The starting design is an antibody Fv that settles over a mixed patch of its target, part helix, part strand and part loop, with both chains, HC and LC, in contact. The target is a DinB-like domain-containing protein from Deinococcus. Structures and outcomes alike are computed, not measured: each effect comes from comparing how favorably a structure prediction model rates one interface against another. Residues are numbered sequentially along each chain, not by an antibody scheme.

Target sequence: MLYPDGMTHAERLAQSFLAHRTALTTLLSEIPEESATHAPWDGAMTFISLGDHLDASSRGILAALGGQAPSRDVVPSQTLQEARMRLQDSGQQVTAALTALSDEDFARVVPAFGGRQMPVSQLAELLTAHEAHHKGQMWLMARQVGVKPPFFMSM

Starting design, HC then LC: VH: EVQLQQSGAELVRPGSSVKISCKGSGYTSDEAPINWVKQRPGQGLEWIGQIFDGFGLINYNGKFKGKATLTADKSSSTAYMQLSSLTSEDSAVYFCASPAGPFYIDLEFWGQGTSVTVSS VL: DIVLTQSPASLTVSLGQRATISCRASESYPGVGYNLVHWYQQKPGQPPKLLIYRASYLESGIPARFSGSGSRTDFTLTINPVEADDVATYYCQQSTKLPLTFGGGTKLEIK

Modelled complex:
Amino acid sequence: MLYPDGMTHAERLAQSFLAHRTALTTLLSEIPEESATHAPWDGAMTFISLGDHLDASSRGILAALGGQAPSRDVVPSQTLQEARMRLQDSGQQVTAALTALSDEDFARVVPAFGGRQMPVSQLAELLTAHEAHHKGQMWLMARQVGVKPPFFMSM
Amino acid sequence: EVQLQQSGAELVRPGSSVKISCKGSGYTSDEAPINWVKQRPGQGLEWIGQIFDGFGLINYNGKFKGKATLTADKSSSTAYMQLSSLTSEDSAVYFCASPAGPFYIDLEFWGQGTSVTVSS
Amino acid sequence: DIVLTQSPASLTVSLGQRATISCRASESYPGVGYNLVHWYQQKPGQPPKLLIYRASYLESGIPARFSGSGSRTDFTLTINPVEADDVATYYCQQSTKLPLTFGGGTKLEIK
């Protein structure tokens, strides 16, 4: 199925994800390293660990999209710059993988979320929703450390 | 680093109930499912069920419906399994296990196990 | 339910030799996930440890002498060369559909 502008559904989903990921990595470049371990409450994820969490989520979806799964990184990032670089890399890989999907690929049913079967299109929507969810959390955290965040999406 | 820390060993009487905890660090239980696995002495592994608190989803192996009840406490990142109407068949080590995140489907992280002994 | 049948149930090899463990699934795996079998190592008194995920991908920190292969219903774990530290029980597990199921296990011993 094509949208009026000639883009496939998969291409539009990839673009939607990238709009969130790019804004998020822009924010992280503006957070000082001395604030990297800020957490909004005791036991919450920090800027670094939220970055690593979103990177791991992106790499998990690459495996579900049927490509070769990338090597897992179980070692936490030591700096915001390290986490940011990981996020840029996984974001590029996810965007490329989604953009390469045919309409048939997009409709394939795969296990996710503990073995629940769902179409790849729904999985892409959930990835974007998960990104936006934590991005909103990071936008609040930026204010807590005295940083005015950028616009919430990259257009 | 992700760790799953389980509650200590239990010695219980037949017909009673027991509640085992599994506390996660590094990630919350609401971002990935917590799976529960039974292993009787000298035997293999049986999947009991999973709780995915982030989606409010609970799935049971039909063999364990009515035996096991899975719950979670979001504020403490702790999952629980309650076993009811205990018999000697319930004497086992019980593990919790989790994938690395919401989009993974293997079991990368495992708790240390909780031994339950049902003794008359 | 998908039944996983492992063979052999017990395996004895000499140090430095190849060990091969088979896992056969009772059903084919449809869709993108036709290679959703994982391999675990378990030593006495310890929880299982993930070795191989999605049939052939090596988990971080696991030595390259462990490898996995297979597709559809037939999967193999290979240990080459076998070292003393490899004495354990090995399980395959499928995550293609619920309930999740494990193979019966293969005990590896060294002669």

The heavy chain covers the most varied ground. E31 in CDR-H1 hydrogen bonds to three target histidines, H53, H130 and H134. In CDR-H2, F52 and F55 pack on target F113, and F55 also reaches L126. In CDR-H3, P102 lies against F113, F103 sits among S57, L123, L126 and L127, and I105 covers P111 and A112. Target R72 is the electrostatic center: HC D106, HC E108 and LC E59 all form salt bridges with it. Nearby, HC Y104 packs on G60 and R72 and hydrogen bonds to the backbone of A56. The light chain adds L36 on P111, Y53 and Y57 around A69, and a backbone hydrogen bond from T96 to Q117.

The first variant carries two light-chain mutations, V32F in CDR-L1 and S95F in CDR-L3. Together they are predicted to be neutral, so the incumbent stays. V32 touches only G66, and lightly, whereas F32 packs on L65, V110 and V120. S95 has slight contact with P111 and G115, and F95 rests on G114 and G115. The added aromatic surface evidently brings no net predicted gain, and the contacts don't show what offsets it.

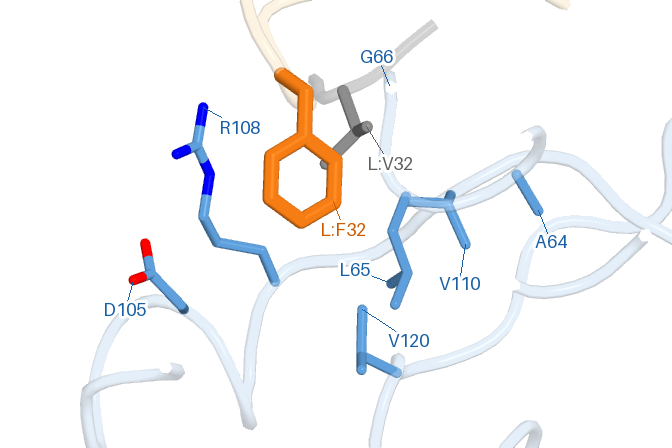
Close-up of LC V32F, with the old side chain in gray, the new one in orange and target residues including L65, V110 and V120 in blue. The close-ups each come from a single predicted structure, whose polar contacts are dashed; the description keeps to bonds found in a majority of the models.

The next variant combines HC F103Y with LC L36I and LC Y57R. The predicted effect is strongly negative, and the incumbent is kept. In the incumbent, F103 fills a greasy pocket around L123, L126 and L127, L36 packs on P111, and Y57 packs on Q68 and A69 while hydrogen bonding to the backbone of A69. The variant has no reliable predicted placement, so its new contacts can't be read. F103Y would bring a polar hydroxyl to a nonpolar pocket, which may hurt, but three mutations arrive together and none can be singled out.

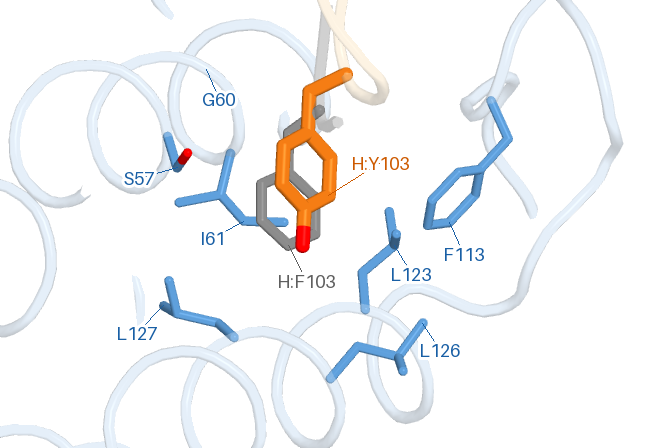
Close-up of HC F103Y, with target residues including S57, L123, L126 and L127.

Another triple variant joins HC F55L and HC Y104K to LC V32Y. Predicted affinity is far lower, so nothing is carried forward. F55 loses its aromatic ring, which had packed on F113 and L126. Y104, which had packed on G60 and R72, becomes a lysine, and a positive charge is a poor match for a neighborhood centered on an arginine. That is a plausible contributor, no more: the model doesn't settle on a dependable pose, and the three effects can't be separated.

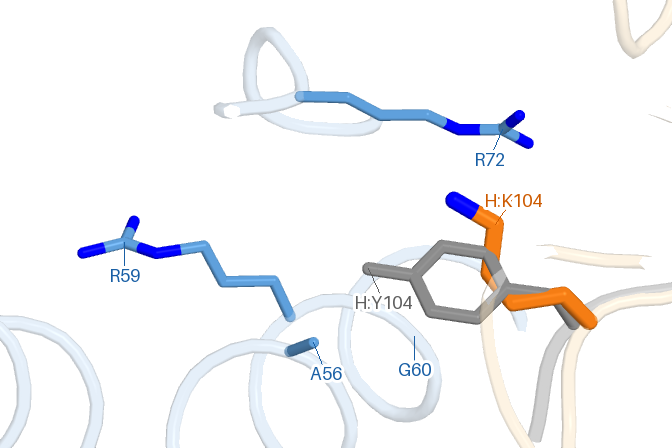
Close-up of HC Y104K, with the variant laid onto the earlier design's pose and target residues A56, R59, G60 and R72.

LC S95A is tested alone, in CDR-L3. It is predicted to be deleterious, and the incumbent holds. The serine makes only marginal contact with P111 and G115, and the alanine variant has no trustworthy pose to compare. The contacts don't explain why so small a change should matter.

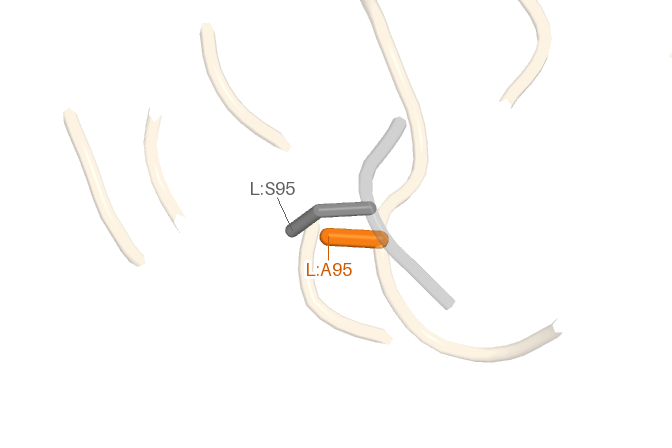
Close-up of LC S95A, where no target residue is close enough to be drawn.

The following variant pairs HC S29F in CDR-H1 with LC V32I in CDR-L1. Here the predicted effect is positive, and both mutations enter the incumbent. Neither explains itself through contacts: position 29 has no steady contact with the target as serine or as phenylalanine, and I32 gives up even the light touch V32 had on G66. Any benefit may be indirect, and the pair can't be split into separate contributions.

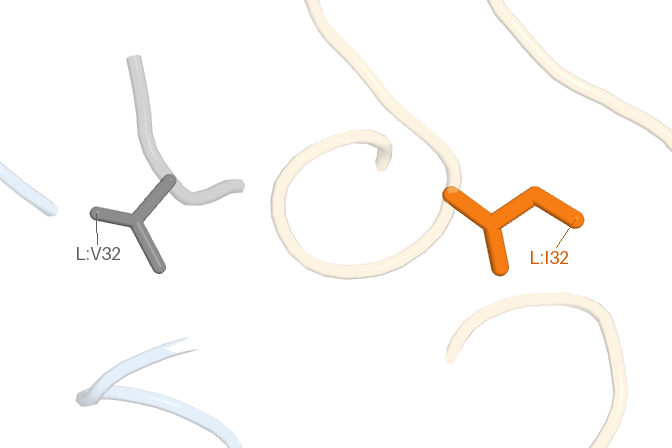
Close-up of LC V32I, with the old binder laid onto the new pose and no target residue close enough to be drawn.

HC I105L in CDR-H3 and LC P30G in CDR-L1 come next, as a pair. Predicted affinity drops sharply, and the incumbent is unchanged. Yet L105 keeps the packing of I105 on P111 and A112 and even adds G114, while position 30 touches nothing steadily before or after. The one listed loss is LC S60 against D73. Those contacts don't account for so large a fall. Glycine is more flexible than proline, which might unsettle the loop, but nothing here isolates that effect.

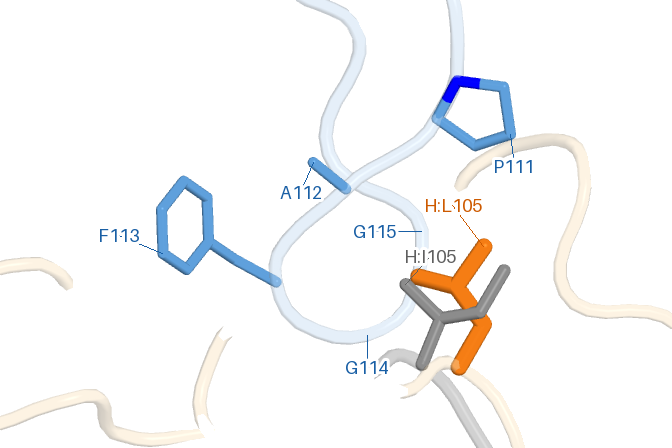
Close-up of HC I105L, with target residues including P111, A112 and G114.

Two CDR-H3 mutations, HC P102Y and HC E108Y, make up the next variant. It is predicted to be strongly deleterious and is set aside. P102 packs on F113, and E108 holds a salt bridge with R72. Tyrosine at 108 can't supply the negative charge that bridge needs, a likely cost. How the bulkier Y102 would sit is unknown, since the pose is unreliable, and the two mutations remain entangled.

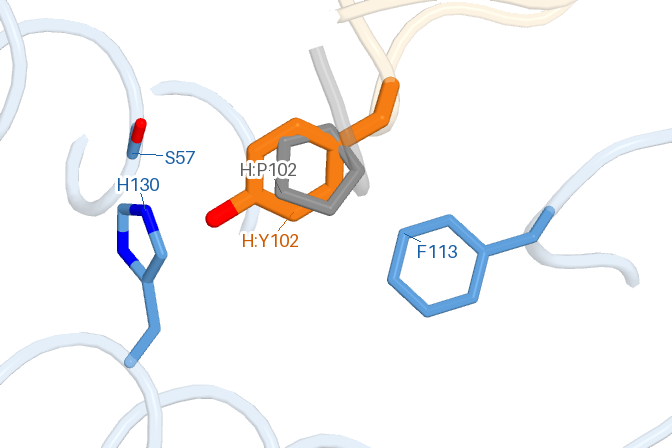
Close-up of HC P102Y, with target residues S57, F113 and H130.

Position 108 changes again in a variant with HC E108R and LC T96Y. The predicted effect is negative, and the incumbent remains. R108 on the heavy chain swaps a salt bridge for a positive charge close to target R72, and it packs on V74 instead. Y96 on the light chain keeps the backbone hydrogen bond to Q117 that T96 made. Repulsion between like charges is the simplest explanation, though T96Y isn't tested on its own.

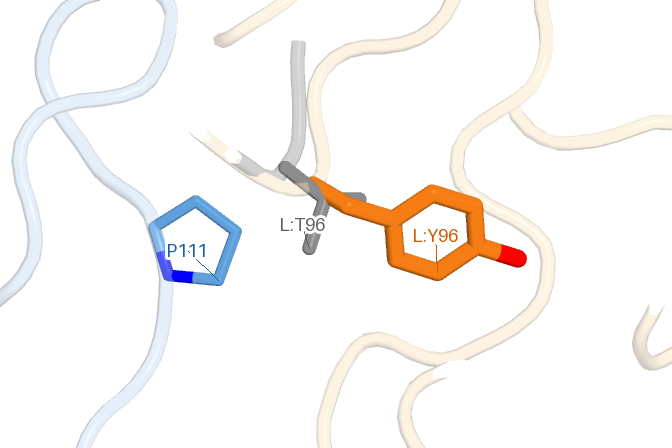
Close-up of LC T96Y, with target residue P111.

HC F55H and LC G33S are introduced together. Predicted affinity is much lower, and neither mutation is kept. In the incumbent, F55 packs on F113 and R116, while G33 has no steady contact with the target. Histidine is smaller and more polar than phenylalanine, so it may cover F113 less well. With no dependable pose, and G33S present too, that remains a suspicion.

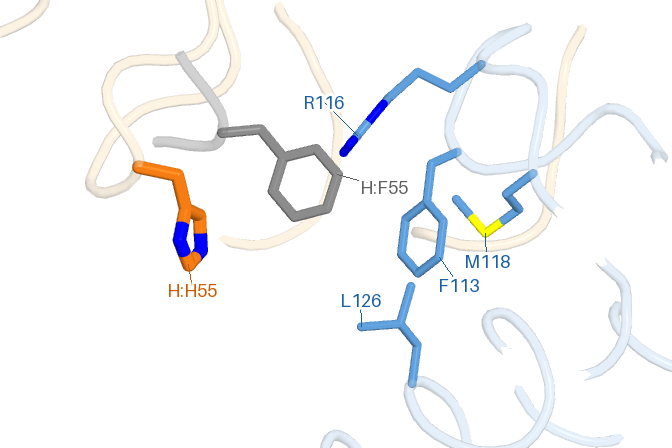
Close-up of HC F55H, with target residues F113, R116, M118 and L126.

HC P102I is a single mutation at the CDR-H3 position where P102 packs on F113. It is predicted to be strongly beneficial and joins the incumbent. I102 keeps F113 and also reaches L126. Elsewhere, HC L57 gains packing on G114 and HC E108 gains packing on R72, while HC F103 lets go of L123. The likely reason is that isoleucine offers more nonpolar surface to a nonpolar part of the target.

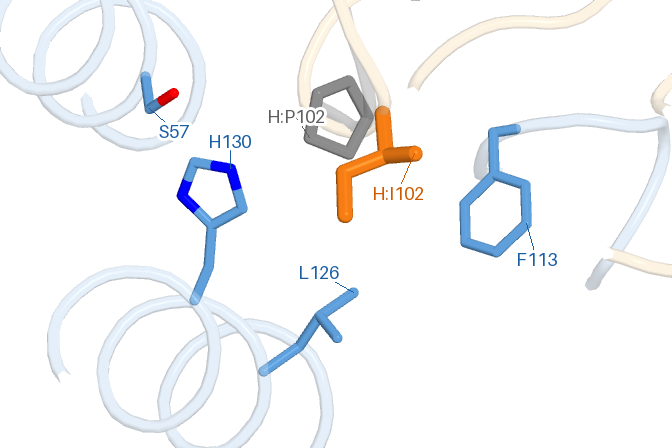
Close-up of HC P102I, with target residues S57, F113, L126 and H130.

In CDR-H2, HC F52I is also tested alone. The predicted effect is strongly negative, so F52 stays. I52 still packs on F113, but without an aromatic ring to set against the target's own, which may be the main cost. The surroundings shift as well. HC Y27 loses M45 and H53, and HC F55 loses R116. New contacts from HC F103 to L123, LC Y29 to Q117 and LC Y53 to the backbone of P70 don't make up for this in the prediction.

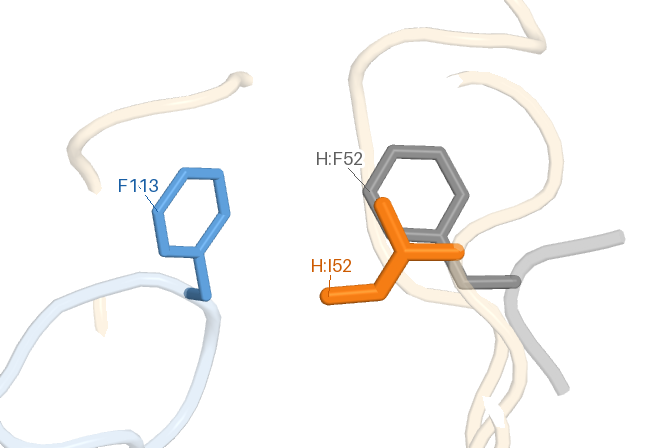
Close-up of HC F52I, with target residue F113.

HC T28N, another single mutation, lies in CDR-H1. Predicted affinity is lower, and T28 is retained. T28 has no steady contact with the target, and N28 comes only loosely near M45 and H53. Meanwhile HC Y27 loses its packing on those same two residues, and HC F55 again loses R116. HC F103 regains L123 and LC I32 gains V110. A plausible reading is that a small polar side chain is a poor substitute for tyrosine packing beside M45.

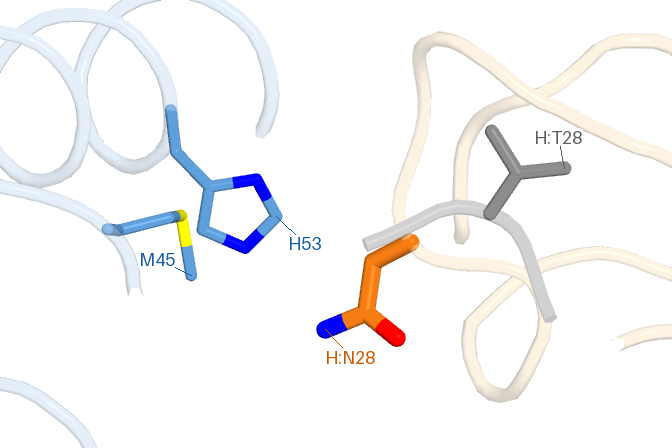
Close-up of HC T28N, with target residues M45 and H53.

Three mutations then arrive at once: HC Y104D and HC I105L in CDR-H3, with LC Y34D in CDR-L1. This variant is predicted to be beneficial, and all three are carried forward. Y104 had packed on A56, G60 and R72 and hydrogen bonded to the backbone of A56 and G60. D104 trades all that for a salt bridge with R72. L105 packs on P111 as well as A112, where I105 had only A112. D34 gives up Y34's packing on V110, which LC I32 now takes over. LC S60 also moves, exchanging V74 for R72 and a hydrogen bond to D73, and HC F103 loses H130. The new opposite charge beside R72 is an attractive explanation, but this variant alone can't prove it.

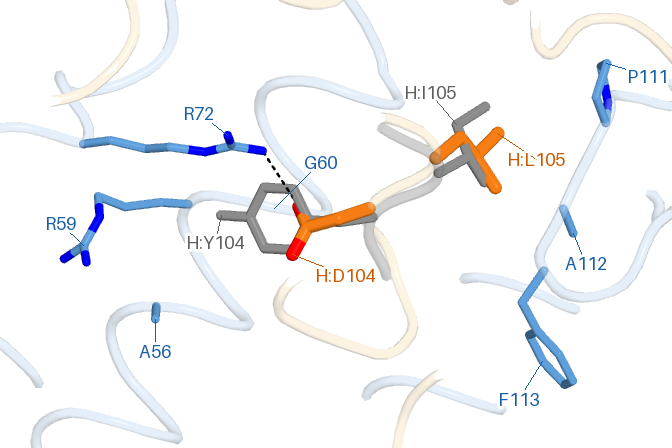
Close-up of HC Y104D and HC I105L, with target residues including A56, G60, R72, P111 and A112.

HC D104Y reverses just one of those three. It is predicted to be deleterious, and D104 stays. Y104 recovers its packing on A56 and G60 and its hydrogen bonds to their backbone, but the salt bridge with R72 is gone. LC S60 returns to V74, losing R72 and D73, and LC Y29 gains a hydrogen bond to the backbone of V109. This isolates position 104: with the other mutations in place, aspartate is predicted to beat tyrosine, probably because its charge complements R72.

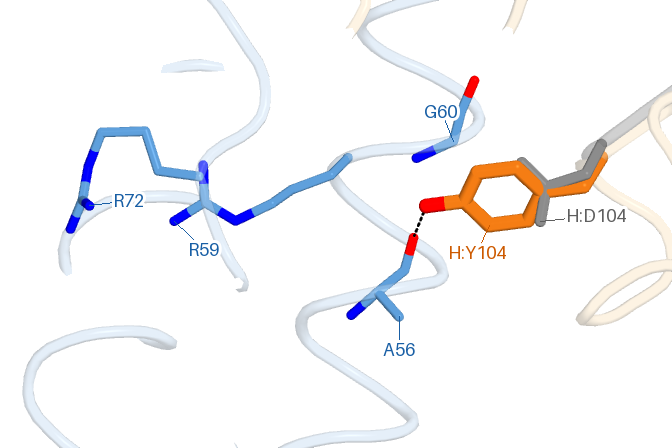
Close-up of HC D104Y, with target residues A56, R59, G60 and R72.

LC Y53R falls in the framework. The predicted effect is negative, and Y53 is kept. Y53 packs on R72. R53 does too, and adds a hydrogen bond to the backbone of P70, but it brings a second positive charge close to R72. HC E108 and LC S60 lose their packing on R72, and LC Y57 loses A63. Like-charge repulsion probably outweighs the extra hydrogen bond.

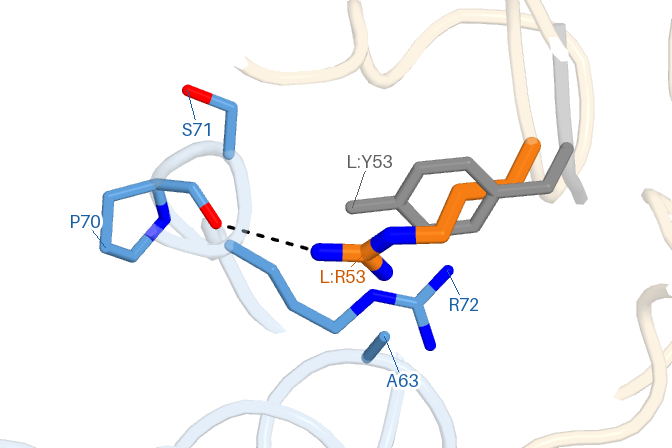
Close-up of LC Y53R, with target residues A63, P70, S71 and R72.

The overall best is therefore the incumbent that Y53R failed to displace. It carries HC S29F, P102I, Y104D and I105L with LC V32I and Y34D, and its predicted affinity is far higher than the starting design's.

Best design, HC then LC: VH: EVQLQQSGAELVRPGSSVKISCKGSGYTFDEAPINWVKQRPGQGLEWIGQIFDGFGLINYNGKFKGKATLTADKSSSTAYMQLSSLTSEDSAVYFCASPAGIFDLDLEFWGQGTSVTVSS VL: DIVLTQSPASLTVSLGQRATISCRASESYPGIGDNLVHWYQQKPGQPPKLLIYRASYLESGIPARFSGSGSRTDFTLTINPVEADDVATYYCQQSTKLPLTFGGGTKLEIK

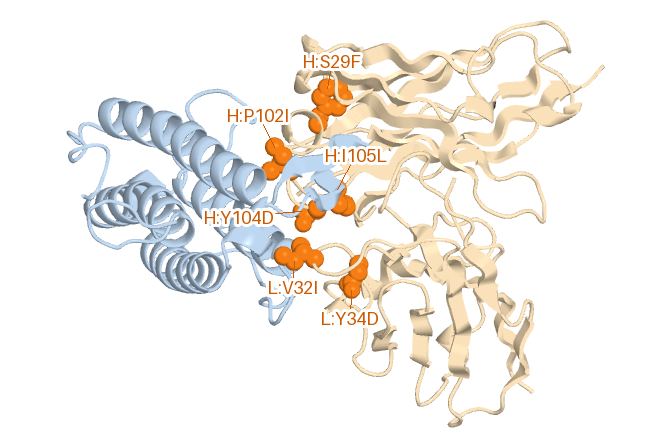
The whole complex, target in pale blue and binder in pale orange, with the side chains that differ from the start shown as orange spheres.

What the predictions favor starts with negative charge around target R72. In the best design, HC D104, D106 and E108 and LC E59 all form salt bridges with it. The case is clearest at HC 104, where aspartate beats tyrosine in a single swap. Arginine is disfavored at LC 53, also alone, and the losses with E108R, E108Y and Y104K fit the same picture, though each came with other mutations.

The second want is nonpolar cover for F113 and L126. HC 102 favors isoleucine over proline, and HC 52 favors phenylalanine over isoleucine, so a greasy side chain isn't enough at every position. Phenylalanine also looks the safer choice at HC 55 and 103, but their replacements were never tested alone. At HC 105, leucine appears in one much weaker variant and one stronger one, so it seems tolerated in the right company rather than proven better.

At the edges, HC T28 and LC S95 are best left alone, the latter for no visible reason. LC 32 accepts isoleucine in the best design, but its own contribution is unresolved. HC E31, with its hydrogen bonds to the target's histidines, was never varied; keeping it is prudent, not demonstrated.